# Designing a nanobody against Bacillus cereus YunG

Target, YunG: MNLIKRKRIYEALIKSWSIETSSKWTLENPAKGQCGVTALVVQDICGGKINKTKFGEEWHFYNLIDGKVFDFTETQFNEEVNYMGVKSNREEALADTNKTQYSILKEKIMKEFKLSFDS

Starting nanobody, numbered sequentially along its chain: QVQLQESGGGLVQAGDSLRLSCAASGRTWSILIMGWFRQAPGKEREFVAGIVWTDGSTHYADFVKGRFTISRDNVKNTVYLQMNSLKPEDTAVYYCAASDYPTGIRLEGRYNYWGQGTQVTVSS

Predicted starting complex, target first:
């Protein structure tokens, strides 16, 4: 994934994340609590696999695309994430969120992509 | 963590041109806007120019009046400020700034990462 495409995905996520996609969302930390819902939507857009790693006491979900790690929600953390490469799947990522939060994020990000491609 | 390094400042005569560069390092993929600000002695720091990384759109302060052009490197997180027809009033320290938010490009408070600044001096 080239730099501009990665930035376009992140821009669309920043604009789409809200209290409706994570109860932990704030203006100062919009990625907070978004890792499961984001891993699902990024897989919808880019394909690849969903992996997980331990961060503190919780599982942190991220994407593996063409053999490379892509963690669009790492910006929620002040510390480096250690990517242990534990395999995961859509069922586990959805359990970290819910169908409503996933549907809202997917709808919002698809709108943002349409606006970006049309401009 | 993002680090910014400006270069290209110096002493020139009125009417001359200068090109400033700003290279970003660290977690650069999350940077969505970059901009240039300037601060003259005894004045507040003011917006000069900004660029949105995703679509390349550019924004300028009114005093620029077409004299300055901001551009980006599509592969690297590097931006340039081409300054033409320089005037003594353009004498200032020029700062590169970056943000991981896509809005507020003219607002100093939106920018989380700042360079050390590069001096531009325009003699009459």
């Amino acid at each position: 994934m080239n730099l501009i495409k990665r930035k376009r995905i992140y821009e669309a996520l920043i604009k789409s994340w809200s209290i409706e996609t994570s109860s932990k969302w704030t203006l100062e930390n919009p990625a907070k609590g978004q890792c499961g819902v984001t891993a699902l939507v990024v897989q919808d857009i880019c394909g690849g696999k969903i992996n997980k790693t331990k961060f503190g006491e919780e599982w942190h979900f991220y994407n593996l695309i063409d053999g490379k790690v892509f963690d669009f929600t790492e910006t929620q953390f002040n510390e480096e994430v250690n990517y242990m490469g534990v395999k995961s799947n859509r069922e586990e990522a959805l359990a970290d969120t819910n169908k409503t939060q996933y549907s809202i994020l997917k709808e919002k990000i698809m709108k943002e992509f349409k606006l970006s491609f049309d401009s | 963590q993002v680090q910014l390094q400006e270069s290209g400042g110096g002493l020139v005569q009125a009417g001359d041109s200068l090109r400033l560069s700003c290279a970003a390092s660290g977690r650069t993929w999350s940077i969505l806007i970059m901009g240039w600000f300037r601060q003259a002695p005894g004045k507040e720091r003011e917006f000069v120019a900004g660029i949105v990384w995703t679509d390349g759109s550019t924004h300028y302060a009114d005093f620029v009046k077409g004299r300055f052009t901001i551009s980006r490197d599509n592969v690297k997180n590097t931006v340039y400020l081409q300054m033409n027809s320089l005037k003594p009033e353009d004498t200032a320290v020029y700062y590169c700034a970056a943000s991981d938010y896509p809005t507020g490009i003219r607002l100093e408070g939106r920018y989380n990462y700042w360079g050390q600044g590069t001096q531009v001096t325009v003699s009459s």

All structures and outcomes here come from computational prediction rather than measurement, and real binding may differ.

## Trial 1

The starting nanobody is the first parent, the design to beat. Its CDR1 residue Arg27 rests against target Glu74 and Thr75, and Leu32 against target Lys7, Tyr10 and Glu11. In CDR3, Pro102 meets target Glu11, Ile14 and Lys15. Is p.Arg27Leu/p.Leu32Lys/p.Pro102Leu a help, a hindrance or neither?

A large hindrance, by prediction. No reliable pose emerges, though burying a new lysine beside target Lys7 is one plausible cost.

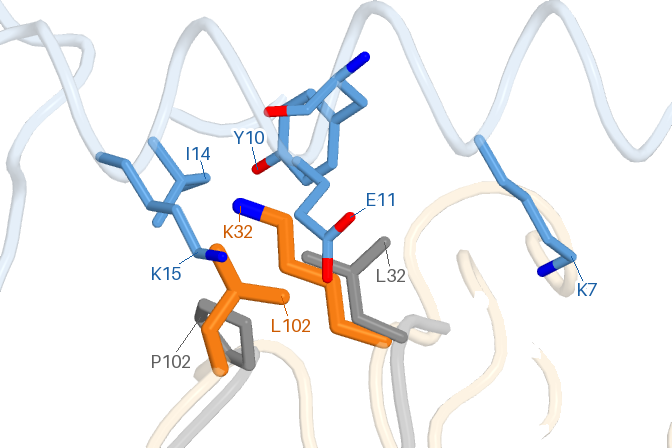
The p.Leu32Lys/p.Pro102Leu changes overlaid on the parent's pose near target Lys7, Tyr10 and Ile14, with old side chains gray, new ones orange and target residues blue. These views use one predicted model apiece and draw its polar contacts as dashes; the text counts only contacts that most of the models share.

## Trial 2

Binder Trp29 lies against target Arg6, Tyr10, Phe72, Glu74 and Thr75, hydrogen-bonding to Glu74. Ile31's backbone bonds to target Lys7, and Tyr101 to the backbone of target Leu27. Would binding suffer with p.Trp29Gly/p.Ile31Tyr/p.Tyr101Asn?

Yes, predicted binding suffers badly, and the placement becomes uncertain. Glycine offers nothing to replace tryptophan's broad ring, a likely contributor.

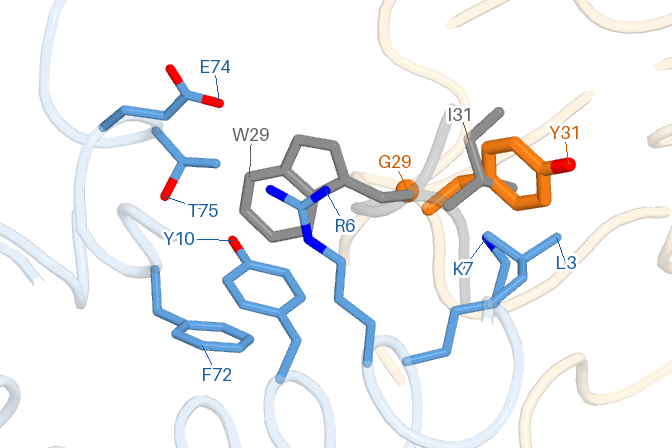
The p.Trp29Gly/p.Ile31Tyr changes overlaid on the parent's pose, by target Arg6, Lys7 and Phe72.

## Trial 3

In CDR2, Val52 only grazes target Glu11. In CDR3, Asp100 brushes target Tyr10 and Ile14, while Tyr101 bonds to the target's Leu27 backbone. How does p.Val52Arg/p.Asp100Val/p.Tyr101Trp stack up against the parent?

Ahead in predicted binding, so it becomes the parent. Trp101 trades the hydrogen bond for packing against target Ile14 and Pro30, while Arg52 and Val100 make only glancing contact. A less polar CDR3 may suit this hydrophobic patch, but no mutation can be credited alone.

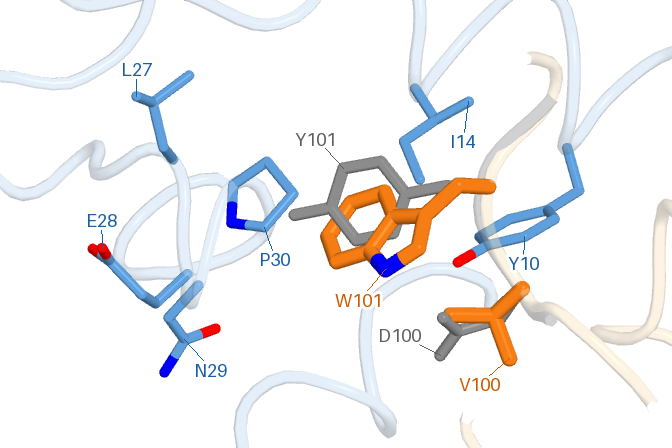
The p.Asp100Val/p.Tyr101Trp changes near target Tyr10, Ile14 and Pro30.

## Trial 4

Binder Trp29 and Leu32 both lean on target Tyr10, while Arg52 skims target Glu11. Good or bad for binding: p.Trp29Phe/p.Leu32Ser/p.Arg52Phe?

Very bad, the prediction says, with no dependable pose. Shrinking both CDR1 side chains probably leaves the target's helix poorly covered.

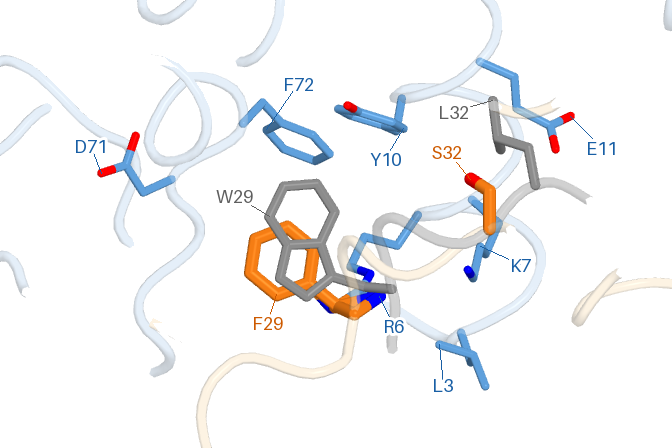
The p.Trp29Phe/p.Leu32Ser changes beside target Lys7, Tyr10 and Phe72.

## Trial 5

Binder Thr28 hydrogen-bonds to target Lys7 through its backbone, and Thr103 in CDR3 has no consistent target contact. Would p.Thr28Val/p.Thr103Asp bind more weakly than the parent, or more strongly?

More strongly, by prediction, and both mutations are carried forward. Val28 keeps the backbone bond and Asp103 makes no lasting contact, so these contacts do not explain the gain.

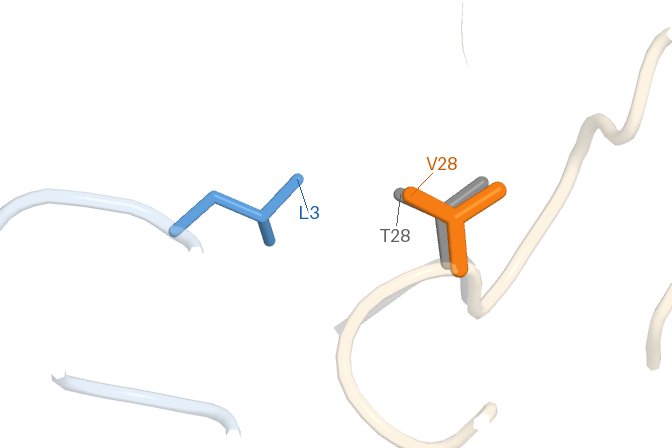
The p.Thr28Val change beside target Leu3.

## Trial 6

Binder Ser30 touches target Tyr10, and Pro102 meets target Glu11, Ile14 and Lys15. Thr54 in CDR2 nestles against target Lys7, Arg8 and Glu11, hydrogen-bonding to the last two. What is your verdict on p.Ser30Gln/p.Thr54Tyr/p.Pro102Val: help, hindrance or neither?

A severe predicted hindrance, without a convincing pose. Tyrosine may not fit threonine's niche, and losing proline could loosen CDR3.

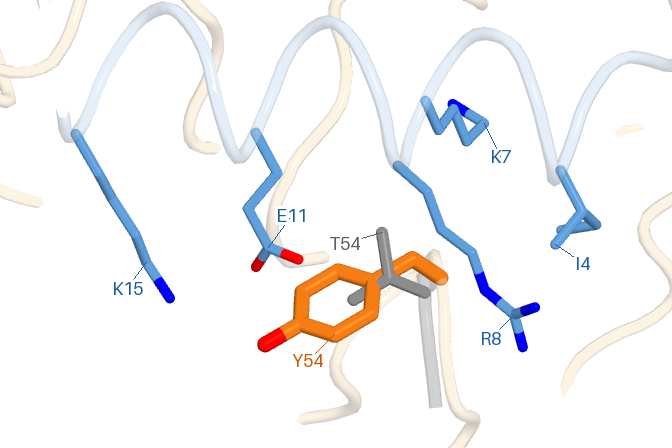
The p.Thr54Tyr change overlaid on the parent's pose, near target Lys7, Arg8 and Glu11.

## Trial 7

Binder Trp29, Ser30 and Leu32 all gather around target Tyr10. If p.Trp29Phe/p.Ser30Arg/p.Leu32Gly were made, would binding suffer?

Yes, a steep fall is predicted, and no clear pose remains. As in trial 4, reduced hydrophobic bulk at binder positions 29 and 32 is a likely cause.

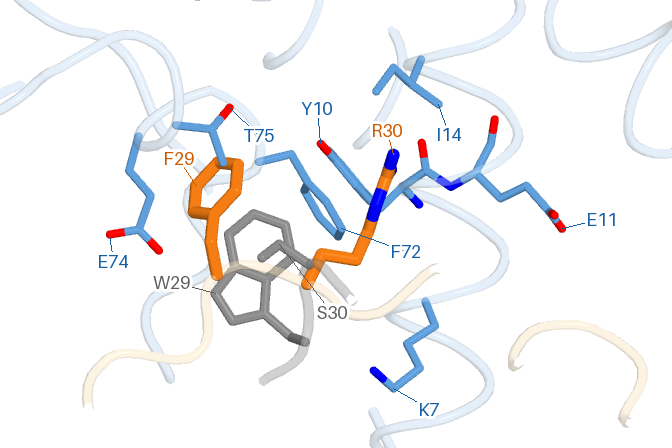
The p.Trp29Phe/p.Ser30Arg changes overlaid on the parent's pose, around target Tyr10, Phe72 and Thr75.

## Trial 8

Binder Val28 makes a backbone bond to target Lys7, and Ser30 contacts target Tyr10. How does p.Val28Thr/p.Ser30Phe compare with the parent?

Roughly level in predicted binding, so the parent stays. Thr28 keeps the bond, Trp29 gains a backbone bond to target Lys7, and Phe30 spans target Tyr10 and Thr75. Binder Arg27 loses Thr75, so gains and losses may cancel.

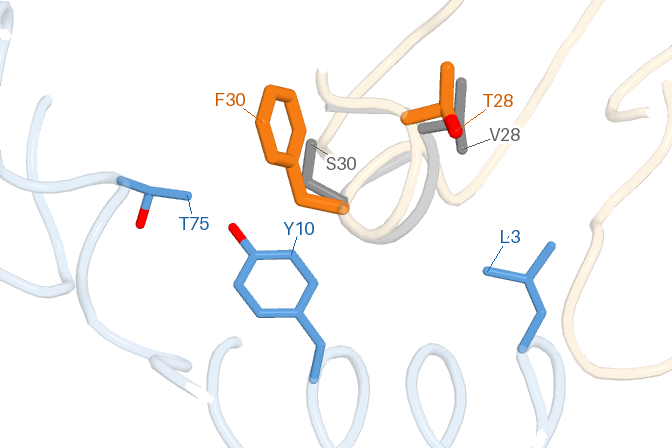
The p.Val28Thr/p.Ser30Phe changes with target Leu3, Tyr10 and Thr75.

## Trial 9

In CDR3, Trp101 covers target Ile14 and Pro30, while Arg106 has no regular target partner. Good or bad for binding: p.Trp101Thr/p.Arg106Gly?

Neither, as modelled, and the parent is retained. Thr101 merely brushes target Ile14, and Gly106 has no steady contact. The tryptophan's packing thus seems dispensable, unless the glycine compensates.

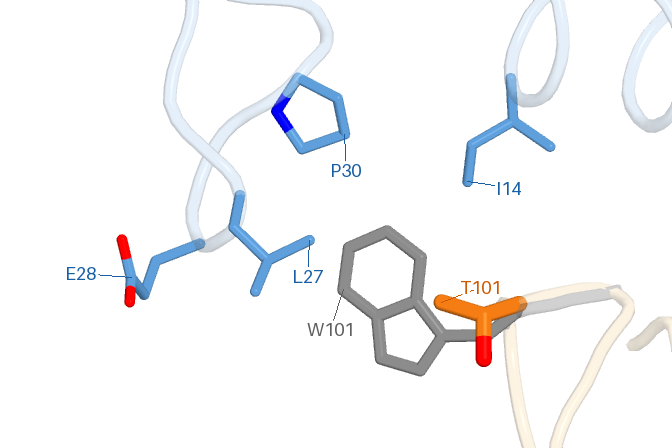
The p.Trp101Thr change near target Ile14 and Pro30.

## Trial 10

Binder Trp29 spans target Arg6, Tyr10, Phe72, Glu74 and Thr75, and Ile31's backbone bonds to target Lys7. In this parent, Arg52 forms a salt bridge with target Glu11. Would p.Trp29Met/p.Ile31Gln/p.Arg52His bind more weakly or more strongly?

Much more weakly, by prediction. Met29 retains only target Arg6 and Phe72, His52 reduces the salt bridge to a hydrogen bond, and Gln31 keeps the backbone bond. Binder Arg27 leaves target Thr75 and bonds to the backbone of Glu74, Phe77 and Glu79, apparently too little compensation.

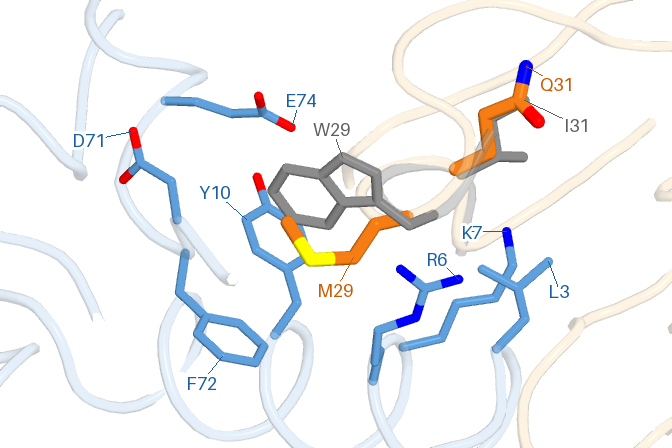
The p.Trp29Met/p.Ile31Gln changes by target Arg6, Lys7 and Phe72.

## Trial 11

Binder Arg27 rests on target Thr75, and Arg52 pairs with target Glu11. Does p.Arg27Tyr/p.Arg52Tyr help, hinder or do neither?

It is expected to hinder greatly, and no trustworthy pose appears. Both mutations remove positive charge near target glutamates, which may explain the loss.

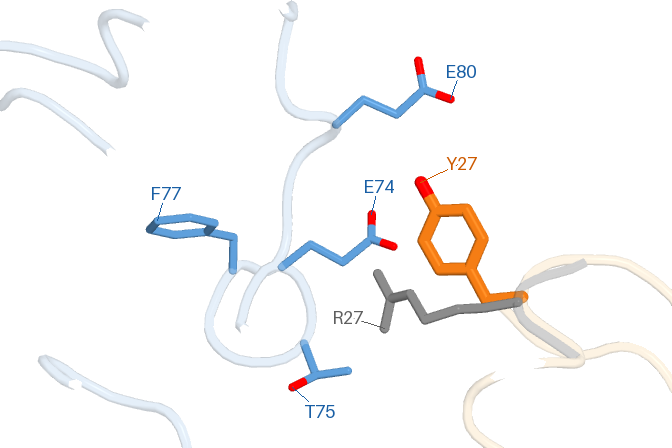
The p.Arg27Tyr change overlaid on the parent's pose, near target Glu74, Thr75 and Glu80.

## Trial 12

Binder Arg27 contacts target Thr75, while Val100 just reaches target Tyr10 and Ile14. Would binding suffer with p.Arg27Asn/p.Val100Tyr?

Yes, heavily, in the prediction. Asn27 bonds to target Glu74, and Tyr100 packs against target Tyr10, Ile14 and Pro30 and bonds to the Glu28 backbone. However, binder Trp29 loses its bond to target Glu74, Thr54 its bond to Arg8, and framework Asn74 its contact with Ile4. The new contacts may come at the price of a poorer overall fit.

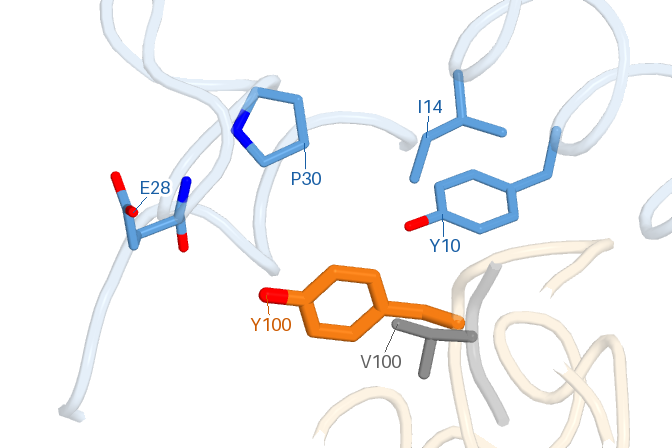
The p.Val100Tyr change among target Tyr10, Ile14, Glu28 and Pro30.

## Trial 13

Binder Arg27 sits against target Thr75, and Ile31 holds target Lys7 through its backbone. How does p.Arg27His/p.Ile31Tyr stack up against the parent?

Far behind in computed binding. His27 touches target Glu74, and Tyr31 preserves the backbone bond. Although binder Val100 settles onto target Ile14, the Trp29 hydrogen bond, the Arg52 salt bridge and Trp101's contact with target Pro30 disappear. These CDR1 mutations seem to disturb the other loops too.

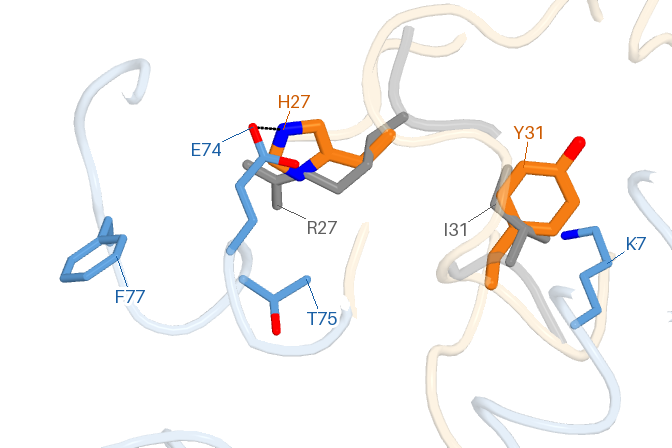
The p.Arg27His/p.Ile31Tyr changes near target Lys7, Glu74 and Thr75.

## Trial 14

Binder Trp29 packs and hydrogen-bonds against target Glu74, as Thr54 does against target Glu11. Good or bad for binding: p.Trp29Glu/p.Thr54Tyr?

Predicted to be very bad, with no settled pose. Glutamate would remove the ring and put negative charge beside target Glu74, while tyrosine may again crowd the Thr54 site.

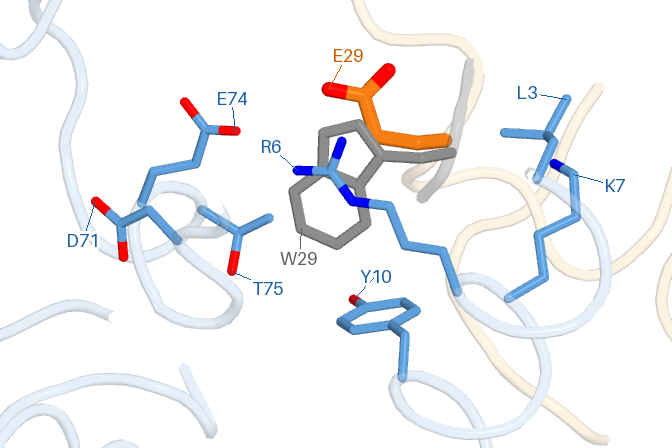
The p.Trp29Glu change overlaid on the parent's pose, by target Arg6, Tyr10 and Glu74.

## Trial 15

Binder Ile31's backbone bonds to target Lys7, while Arg52 and Thr54 both engage target Glu11. Would p.Ile31Pro/p.Arg52Ser/p.Thr54Asp bind more weakly or more strongly?

Far more weakly, by prediction, and its position is unresolved. Swapping a positive charge for a negative one near target Glu11 probably causes repulsion, and proline may distort CDR1.

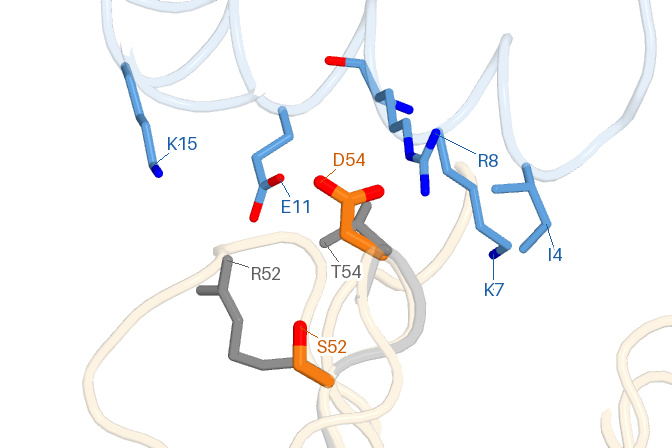
The p.Arg52Ser/p.Thr54Asp changes overlaid on the parent's pose, near target Arg8, Glu11 and Lys15.

## Trial 16

Binder Ser30 touches target Tyr10, Ile31 makes its backbone bond to target Lys7, and Arg106 has no steady contact. Your verdict on p.Ser30Phe/p.Ile31Val/p.Arg106Gly: help, hindrance or neither?

A predicted help, making this the new parent. Phe30 covers target Tyr10 and Thr75, Val31 keeps the bond, and Gly106 remains uninvolved. Binder Arg27 loses target Thr75, and Pro102 loses target Glu11. Phe30 and Gly106 each appeared earlier in neutral variants, so Val31 or the combination may be responsible.

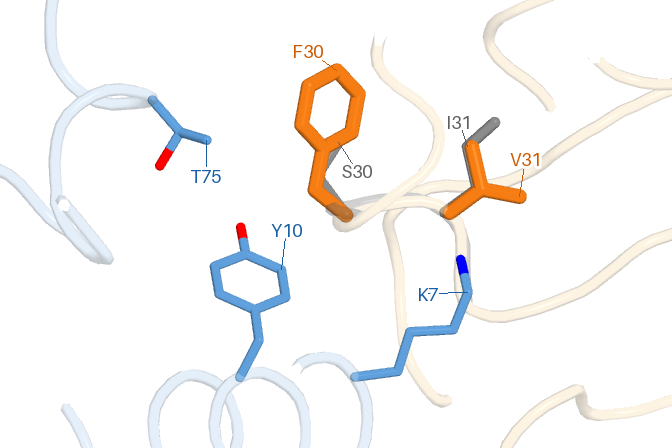
The p.Ser30Phe/p.Ile31Val changes beside target Lys7, Tyr10 and Thr75.

## Trial 17

Binder Trp29 lies across target Arg6, Tyr10, Phe72, Glu74 and Thr75. Arg52 pairs with target Glu11, and Trp101 covers target Ile14 and Pro30. Would binding suffer with p.Trp29Tyr/p.Arg52Asn/p.Trp101Lys?

Yes, a large drop is expected. Tyr29 bonds to target Glu74 but packs only against Arg6, Asn52 hardly reaches target Glu11, and Lys101 bonds to the target's Leu27 backbone. Binder Thr54 also loses its bond to target Arg8. The new hydrogen bonds seemingly cannot replace the lost packing and salt bridge.

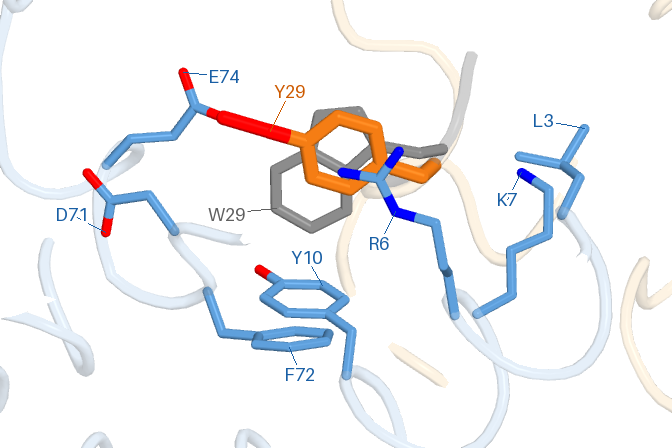
The p.Trp29Tyr change by target Arg6, Tyr10 and Glu74.

## What YunG wants from a binder

The best design comes from trial 16 and is predicted to bind far better than the start, with a confidently modelled interface. It carries p.Thr28Val/p.Ser30Phe/p.Ile31Val/p.Val52Arg/p.Asp100Val/p.Tyr101Trp/p.Thr103Asp/p.Arg106Gly.

Final nanobody: QVQLQESGGGLVQAGDSLRLSCAASGRVWFVLIMGWFRQAPGKEREFVAGIRWTDGSTHYADFVKGRFTISRDNVKNTVYLQMNSLKPEDTAVYYCAASVWPDGIGLEGRYNYWGQGTQVTVSS

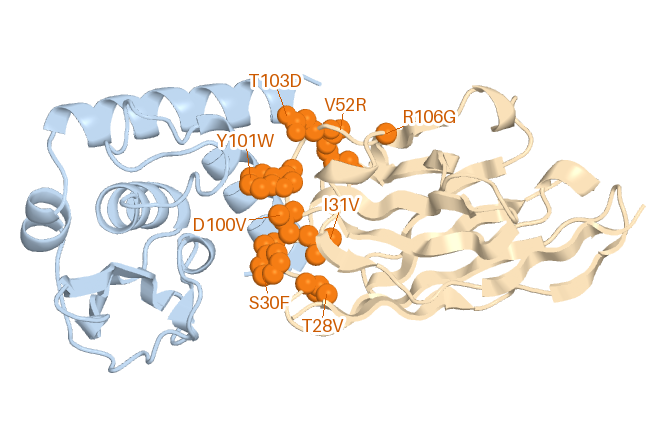
The final complex, with the target pale blue, the binder pale orange and side chains that differ from the start as orange spheres.

Mutations always came in groups, so individual preferences are inferences. The predictions favor hydrophobic CDR1 side chains against the target's helices: tryptophan at 29, leucine at 32 and, optionally, phenylalanine at 30, all meeting target Tyr10. Binder positions 28 and 31 grip target Lys7 through their backbones, and compact valines suit both.

They also favor arginines at binder positions 27 and 52, which end up in salt bridges with target Glu74 and Glu11. Small, hydrogen-bonding Thr54 fits against target Arg8 and Glu11, with Trp53 on Lys7 and Pro102 on Ile14 and Lys15. Binder positions 101 and 106 appear more forgiving.

The predictions argue against replacing Trp29, even with another aromatic, and against removing either arginine, Leu32 or Pro102. Bulk or negative charge at binder position 54 also looks unfavorable, as do extra contacts gained at the expense of existing ones.